The starting design is an 86-residue minibinder that lies against a PARP-type domain-containing protein from Candidatus Rokubacteria bacterium, pairing one of its strands with a strand of the target. All structures and binding outcomes described here are computational estimates, and none has been measured.

Target sequence: MDEDVARQLIHQKLHEGRLPRSRAVDIWVAPGDGQVCDGCGTAIARKQQIVWGIATRDRTSLQFHEDCFQIWDAERLVLAPREPDGGKSPA

Starting design: SIEEYMEELADIGVKMRNTGSLTKKEKKEARRLRRILAKYFKKNPDEYKRLKKKLDKKYADKGVPFKAIPSKDPEYGGYYILMNLN

The predicted pose of the binder on its target:
């Protein structure tokens, strides 16, 4: 899966509230076994790594391709409001 | 000490690799250790690489059975510490 496509899907799911924005805890990594990635929606193959965790506020189990986990973690932080270019915060 | 906490976490990870399961007590202990280590490495971000390199010598071919992956979350010092079952 193209990383840019996965990022767009994850970003969209975050905007729509289909993925939690809270931090994951209790995180494990292991070989995949056909689980469906919560980010990109495709299977996590045996040659791939599954990252599993629990979102803190939502208390939901999450499972991702390793790449998709890192994308989700970064994208959820970006959704907090930031000032436009000029980067100068009003505060 | 932080090194001793890393060794305790590594021992739990080795058990998980070898047996495929942990008791509830061991899962709770792993969670406790990860929180302690994450707090320390948030304040001391260069220490993770140094201590992991030191401890990998004790764990032969596979090294310690956890890894850090990058994180931009300010609650972490640039890394998640996670159990590596590979």

The binder's second strand makes backbone hydrogen bonds with target I27 and V29, while its L82, M83 and L85 rest against the stretch from I27 to A30, which includes the large ring of W28. Binder Y80 lies on target I27, F69 and D73. Around this center, the binder's second helix reaches target D26, its first strand meets E66 and F69, and the loop between its strands faces R23 and R76. Both chains have an aspartate numbered 73. This design is the initial running best.

The first mutant combines E75R, at a loop glutamate lying against target R23, with L85F, at a strand leucine that touches target W28 and A30 and bonds to the V29 backbone. Given these substitutions, the model would expect diminished binding. The mutant cannot be placed reliably on the target. An arginine beside R23 could be repelled, and a rigid ring may not fit where leucine did, but the two effects cannot be separated.

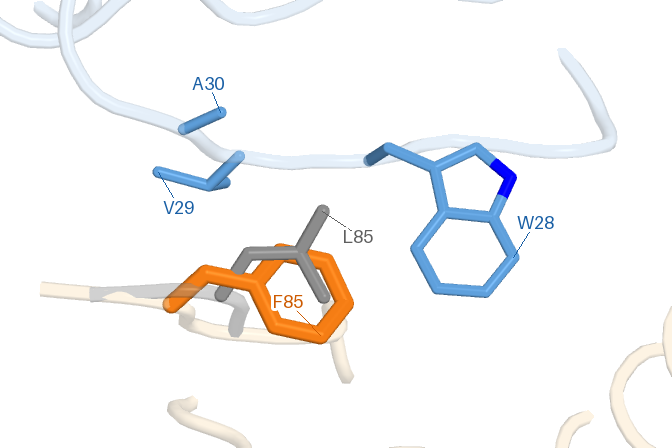
L85F beside target W28, V29 and A30, with the old side chain in gray, the new one in orange and target residues in blue. Each close-up shows one of several predicted models, with close polar atoms joined by dashes; only those that persist from model to model count as bonds in the text.

R31K changes the helix arginine that forms a salt bridge with target D26, and E75P replaces the glutamate against target R23. Once both are in the sequence, predicted affinity is lower. No dependable binding geometry emerges. Lysine keeps the positive charge, whereas proline removes a charge and constrains the loop backbone, which makes E75P a plausible but unproven cause.

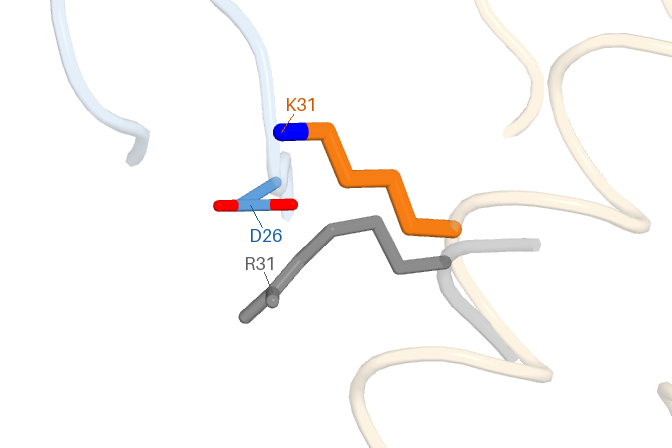
R31K shown with target D26.

Next, S71A replaces a serine hydrogen-bonded to target D73, and Y76R a tyrosine resting on target R23. Benchmarked against the running best, this mutant ranks lower for predicted binding. Its position on the target is uncertain. Alanine has no hydroxyl to offer the aspartate, and the arginine would bring like charges together, so either could be responsible.

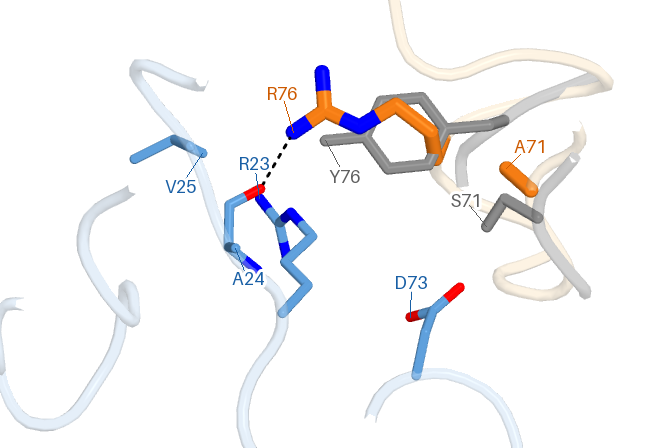
Y76R and S71A with target R23, A24, V25 and D73.

P70N alters a first-strand proline that only grazes target Q70. It comes with M83Y, at the methionine that lies on target W28 and pairs with the backbone of I27 and V29. Given this pair, the model would expect weaker binding. It finds no convincing arrangement of the complex. Tyrosine may be too bulky beside W28, or the proline may have helped to shape its strand.

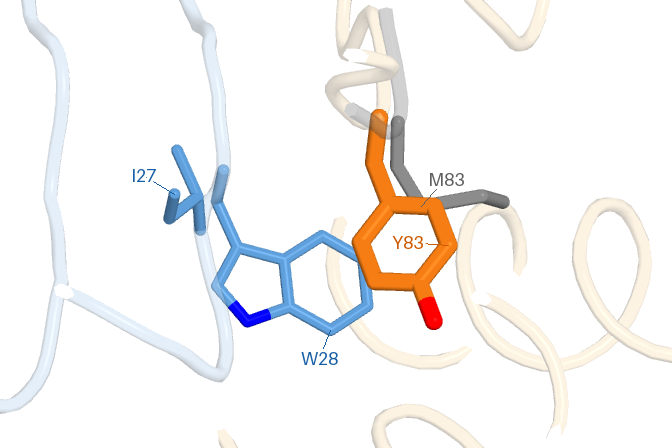
M83Y next to target I27 and W28.

R34W replaces a helix arginine that touches target D26 and hydrogen-bonds to the I27 backbone, while E75F puts a ring at the position facing target R23. With both in the sequence, affinity is predicted to fall. The docking is again unreliable. Two charged side chains have become large aromatics in polar surroundings, which plausibly forfeits favorable interactions at both places.

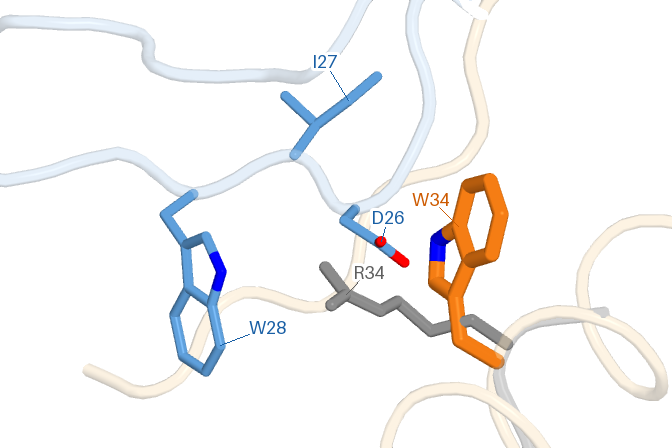
R34W near target D26, I27 and W28, with the mutant laid onto the earlier design's pose.

Binder D73 forms salt bridges with target R23 and R76, touches L77 and sits close to the target's own D73. D73E lengthens it, and M83V shortens the strand residue on target W28. Against the running best, the mutant ranks about equally for predicted binding, and it is not carried forward. The glutamate keeps the bridge to R76 but merely rests on R23. Valine retains W28 and the V29 backbone bond, though not the bond to I27. Binder K67 and I69 gain contact with the target helix, while binder N86 loses its hydrogen bond to Q49. Keeping an acid at 73 and a modest hydrophobic group at 83 appears sufficient here.

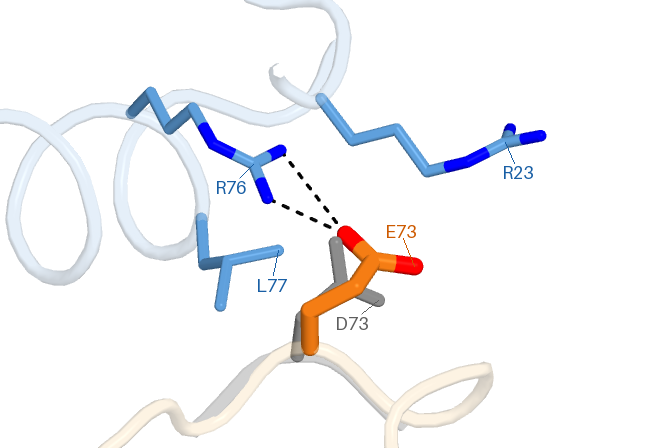
D73E among target R23, R76 and L77.

Two substitutions in the second helix follow: E29L, at a glutamate with no persistent target contact, and R31S, at the arginine bridging to target D26. Given these, the model would expect greatly improved binding, and the mutant becomes the running best. L29 makes no lasting contact either, and S31 only brushes D26, so the contacts at these positions do not explain the gain. Leucine might stabilize the binder's own fold, but neither substitution is tested alone. Evidently the D26 salt bridge is dispensable in this background.

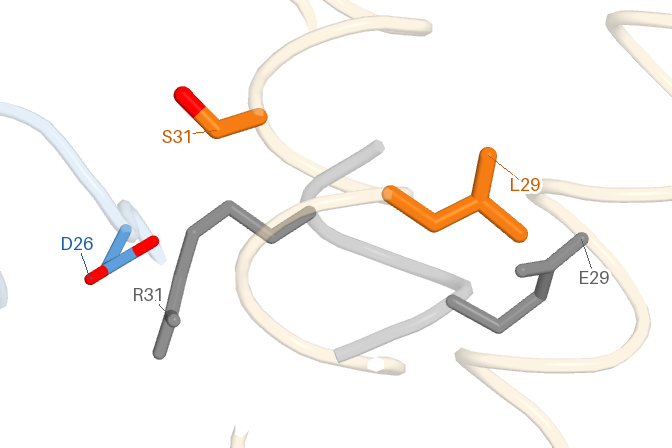
R31S and E29L, with target D26.

On this new background, S71G removes the side chain bonded to target D73. Y76L replaces the tyrosine that lies on target R23 and now also hydrogen-bonds to the A24 backbone. Once these are in the sequence, computed affinity is much lower. The mutant has no well-defined place on the target. As with S71A and Y76R, the serine hydroxyl and the tyrosine ring disappear together, suggesting that at least one helps hold the loop on the target.

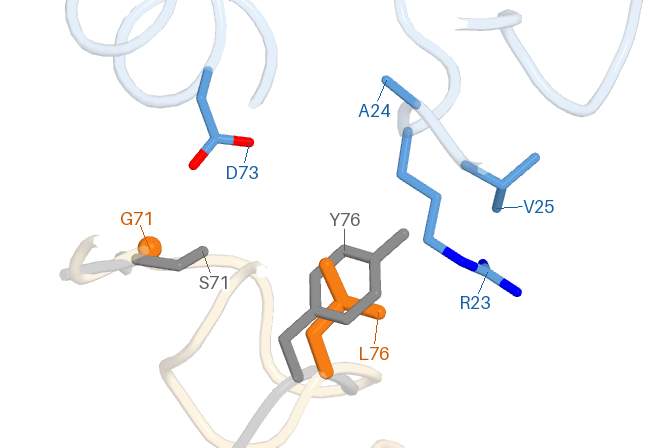
Y76L and S71G with target R23, A24, V25 and D73.

S71F exchanges the same hydrogen-bonding serine for a large ring, and E75Q neutralizes the glutamate against target R23. Compared with the running best, this mutant ranks far lower for predicted binding. No trustworthy complex is obtained. Phenylalanine cannot replace the bond to target D73 and may crowd the site, while glutamine gives up any charge attraction to R23. Both explanations fit the earlier mutants at these positions.

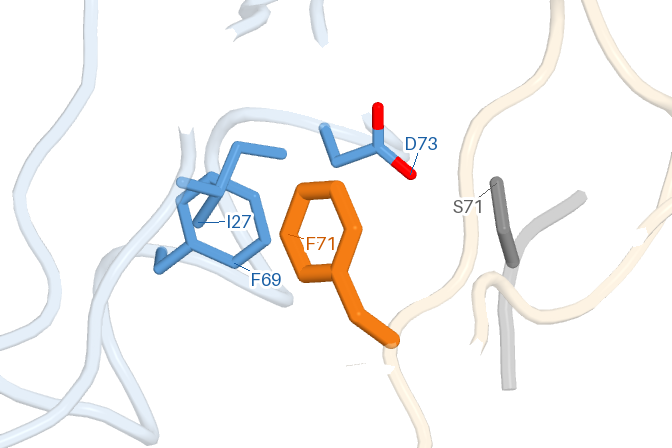
S71F near target I27, F69 and D73, with the mutant laid onto the earlier design's pose.

K72E reverses the charge of a loop lysine that skims target D73, A74 and L77. L82N makes polar a strand leucine nestled against target I27, V29 and V51. Given the two, the model would expect diminished binding. E72 stays as peripheral as the lysine was. N82 hydrogen-bonds to the I27 backbone and touches W28, but gives up the leucine's hydrophobic packing. Binder I12, I69 and P70 gain contacts, while R34 loses its packing and Y80 its hydrogen bond to target D73. A polar bond may be a poor exchange for covering a nonpolar patch, although the new acid near target D73 could also contribute.

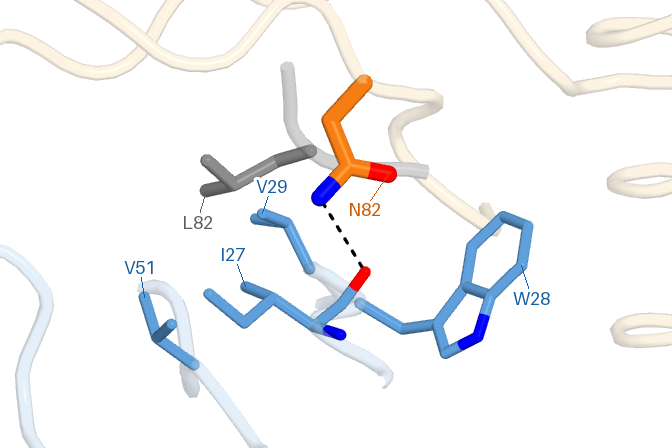
L82N with target I27, W28, V29 and V51.

D73K reverses the binder charge that bridges target R23 and R76. Y80M replaces the tyrosine that covers target I27, F69 and D73 and here hydrogen-bonds to D73 and R76. With this pair in the sequence, affinity is expected to be much lower. The model cannot settle on a bound position. Unlike the glutamate tried earlier, lysine would oppose both arginines, and methionine lacks the tyrosine's ring and hydroxyl, so either change could be costly.

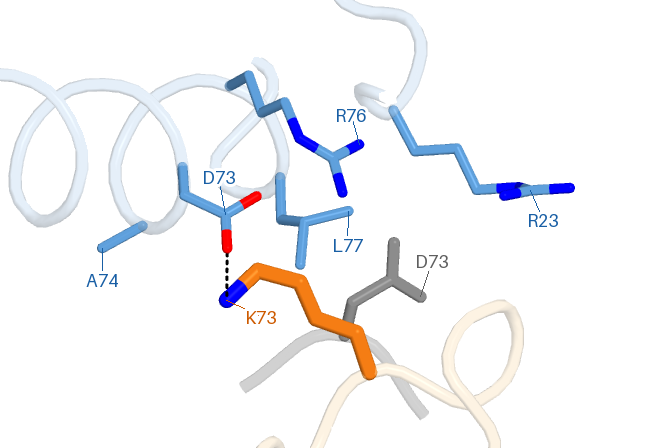
D73K with target R23, D73, A74, R76 and L77.

The single substitution N84E changes a second-strand asparagine lying against target V29. Benchmarked against the running best, it ranks far lower for predicted binding. The complex is no longer modelled with confidence, and here one residue is responsible. A longer, charged side chain is probably hard to accommodate against valine, where the strands meet. Repulsion from target E66 in the same region is another possibility.

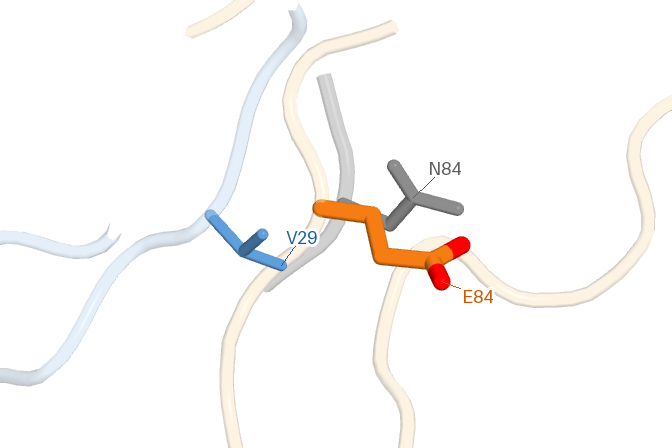
N84E beside target V29.

P65Y replaces a first-strand proline that has no regular contact with the target. Given this substitution, the model would expect improved binding, and the mutant becomes the running best. The tyrosine makes no steady contact of its own. However, binder K67 gains a hydrogen bond to target Q49 and P70 settles onto Q70, while R34 loses packing on D26 and I27 and L82 leaves V51. The effect seems indirect: tyrosine suits a strand better than proline does and may let the neighboring residues sit more favorably.

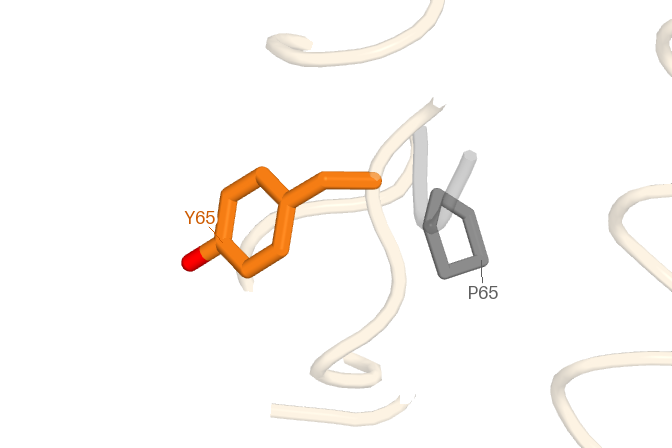
P65Y, with no target residue close enough to be drawn.

M16Q changes a first-helix methionine that rests on target W28. Once it is in the sequence, predicted affinity is essentially unchanged, and the running best keeps its methionine. Glutamine lies on W28 too. Its similar length and lack of charge probably let it serve equally well, so this contact need not be strictly hydrophobic.

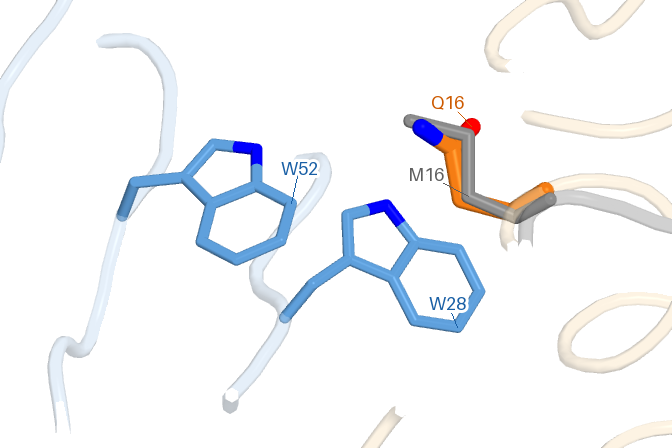
M16Q with target W28 and W52.

G13A adds a methyl group to a first-helix glycine that just reaches target W28. S31R restores the original arginine where the serine now has no stable target contact. Set against the running best, this mutant ranks higher for predicted binding and takes its place. A13 presses on W28, while R31 touches V25 and renews the salt bridge with D26. Alanine also favors a helix more than glycine does. Either substitution could account for the gain, and the result hints that E29L, rather than the loss of arginine, drove the earlier improvement.

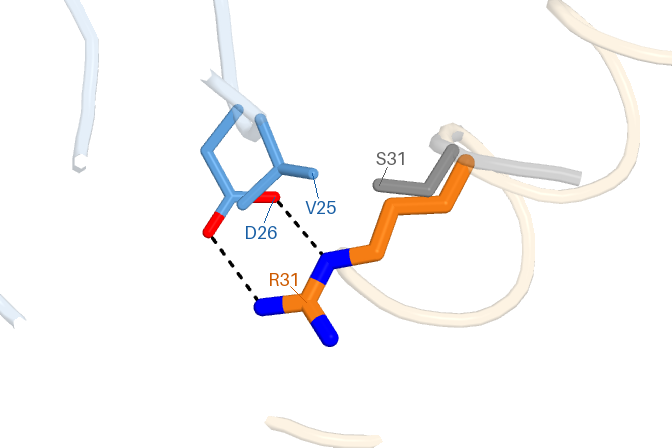
S31R with target V25 and D26.

L85D places an acid at the strand leucine that now lies against target W28 and W52 and bonds to the V29 backbone. Given this substitution, the model would expect greatly diminished binding. The aspartate keeps no consistent target contact, and a new hydrogen bond from binder Y65 to target Q49 does not compensate. A short, charged side chain is presumably unsuited to two tryptophans, and the strand pairing at this position is lost along with the packing.

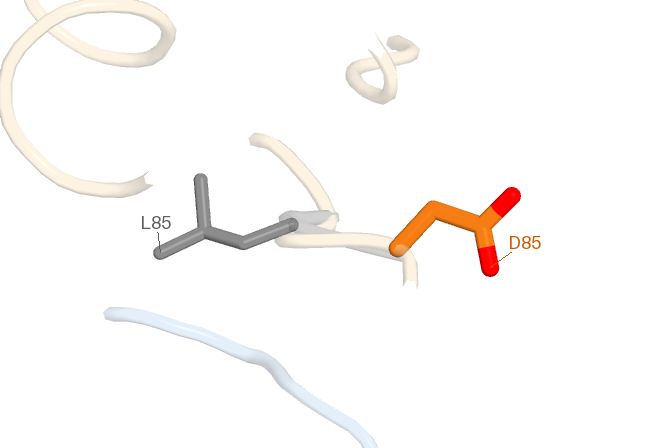
L85D with the old binder laid onto the new pose, and no target residue close enough to be drawn.

M16R introduces a positive charge at the methionine on target W28. Once it is in the sequence, computed affinity is lower. Arginine still touches W28, but binder L85 loses contact with W52. Since glutamine is tolerated here, the likely difficulty is arginine's charge or greater length, which may disturb the packing around the tryptophans.

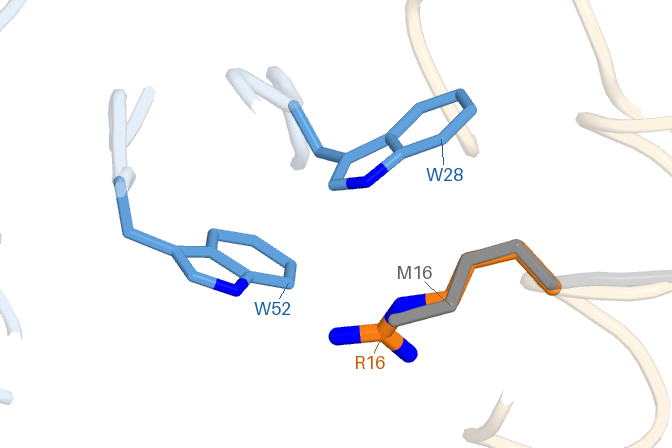
M16R with target W28 and W52.

The best design overall carries G13A, E29L and P65Y, with R31 back as it began. Its interface is modelled with confidence, and its predicted binding is far better than that of the starting design.

Final design: SIEEYMEELADIAVKMRNTGSLTKKEKKLARRLRRILAKYFKKNPDEYKRLKKKLDKKYADKGVYFKAIPSKDPEYGGYYILMNLN

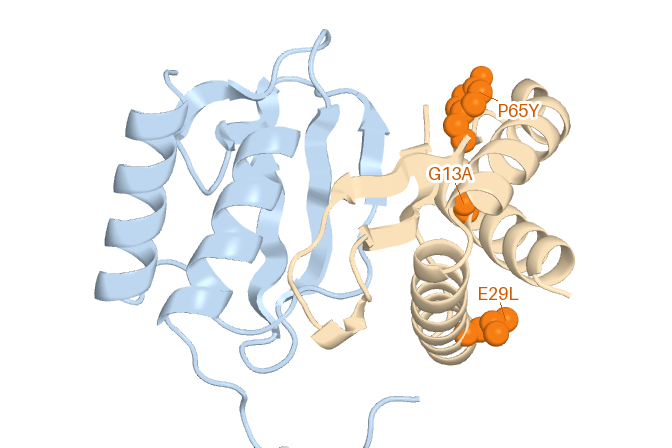
The whole final complex, with the target in pale blue, the binder in pale orange and the side chains that differ from the start as orange spheres.

For this target, the predictions favor a binder strand paired with the backbone at V29, with uncharged side chains around W28. Binder A13, M16, L22, M83 and L85 surround that ring, L85 also reaches W52, and L82 covers I27 and V29. Glutamine at 16 is tolerated, as is valine at 83 alongside D73E. The clearest things to avoid, each shown by a single substitution, are arginine at 16, glutamate at 84 and aspartate at 85.

On the polar side, the favored designs keep an acid at binder 73 facing target R23 and R76, serine at 71 and tyrosine at 80 bonded to target D73, and E75 and Y76 against R23. Binder R31 and R34 meet target D26 and the I27 backbone, and K67 meets E66 and Q49. Where these were tested, the evidence comes from paired substitutions, so it argues for preserving the network without establishing each member's share. Positions with no direct contact also deserve attention: the predictions favor tyrosine over proline at 65 and, less certainly, leucine at 29.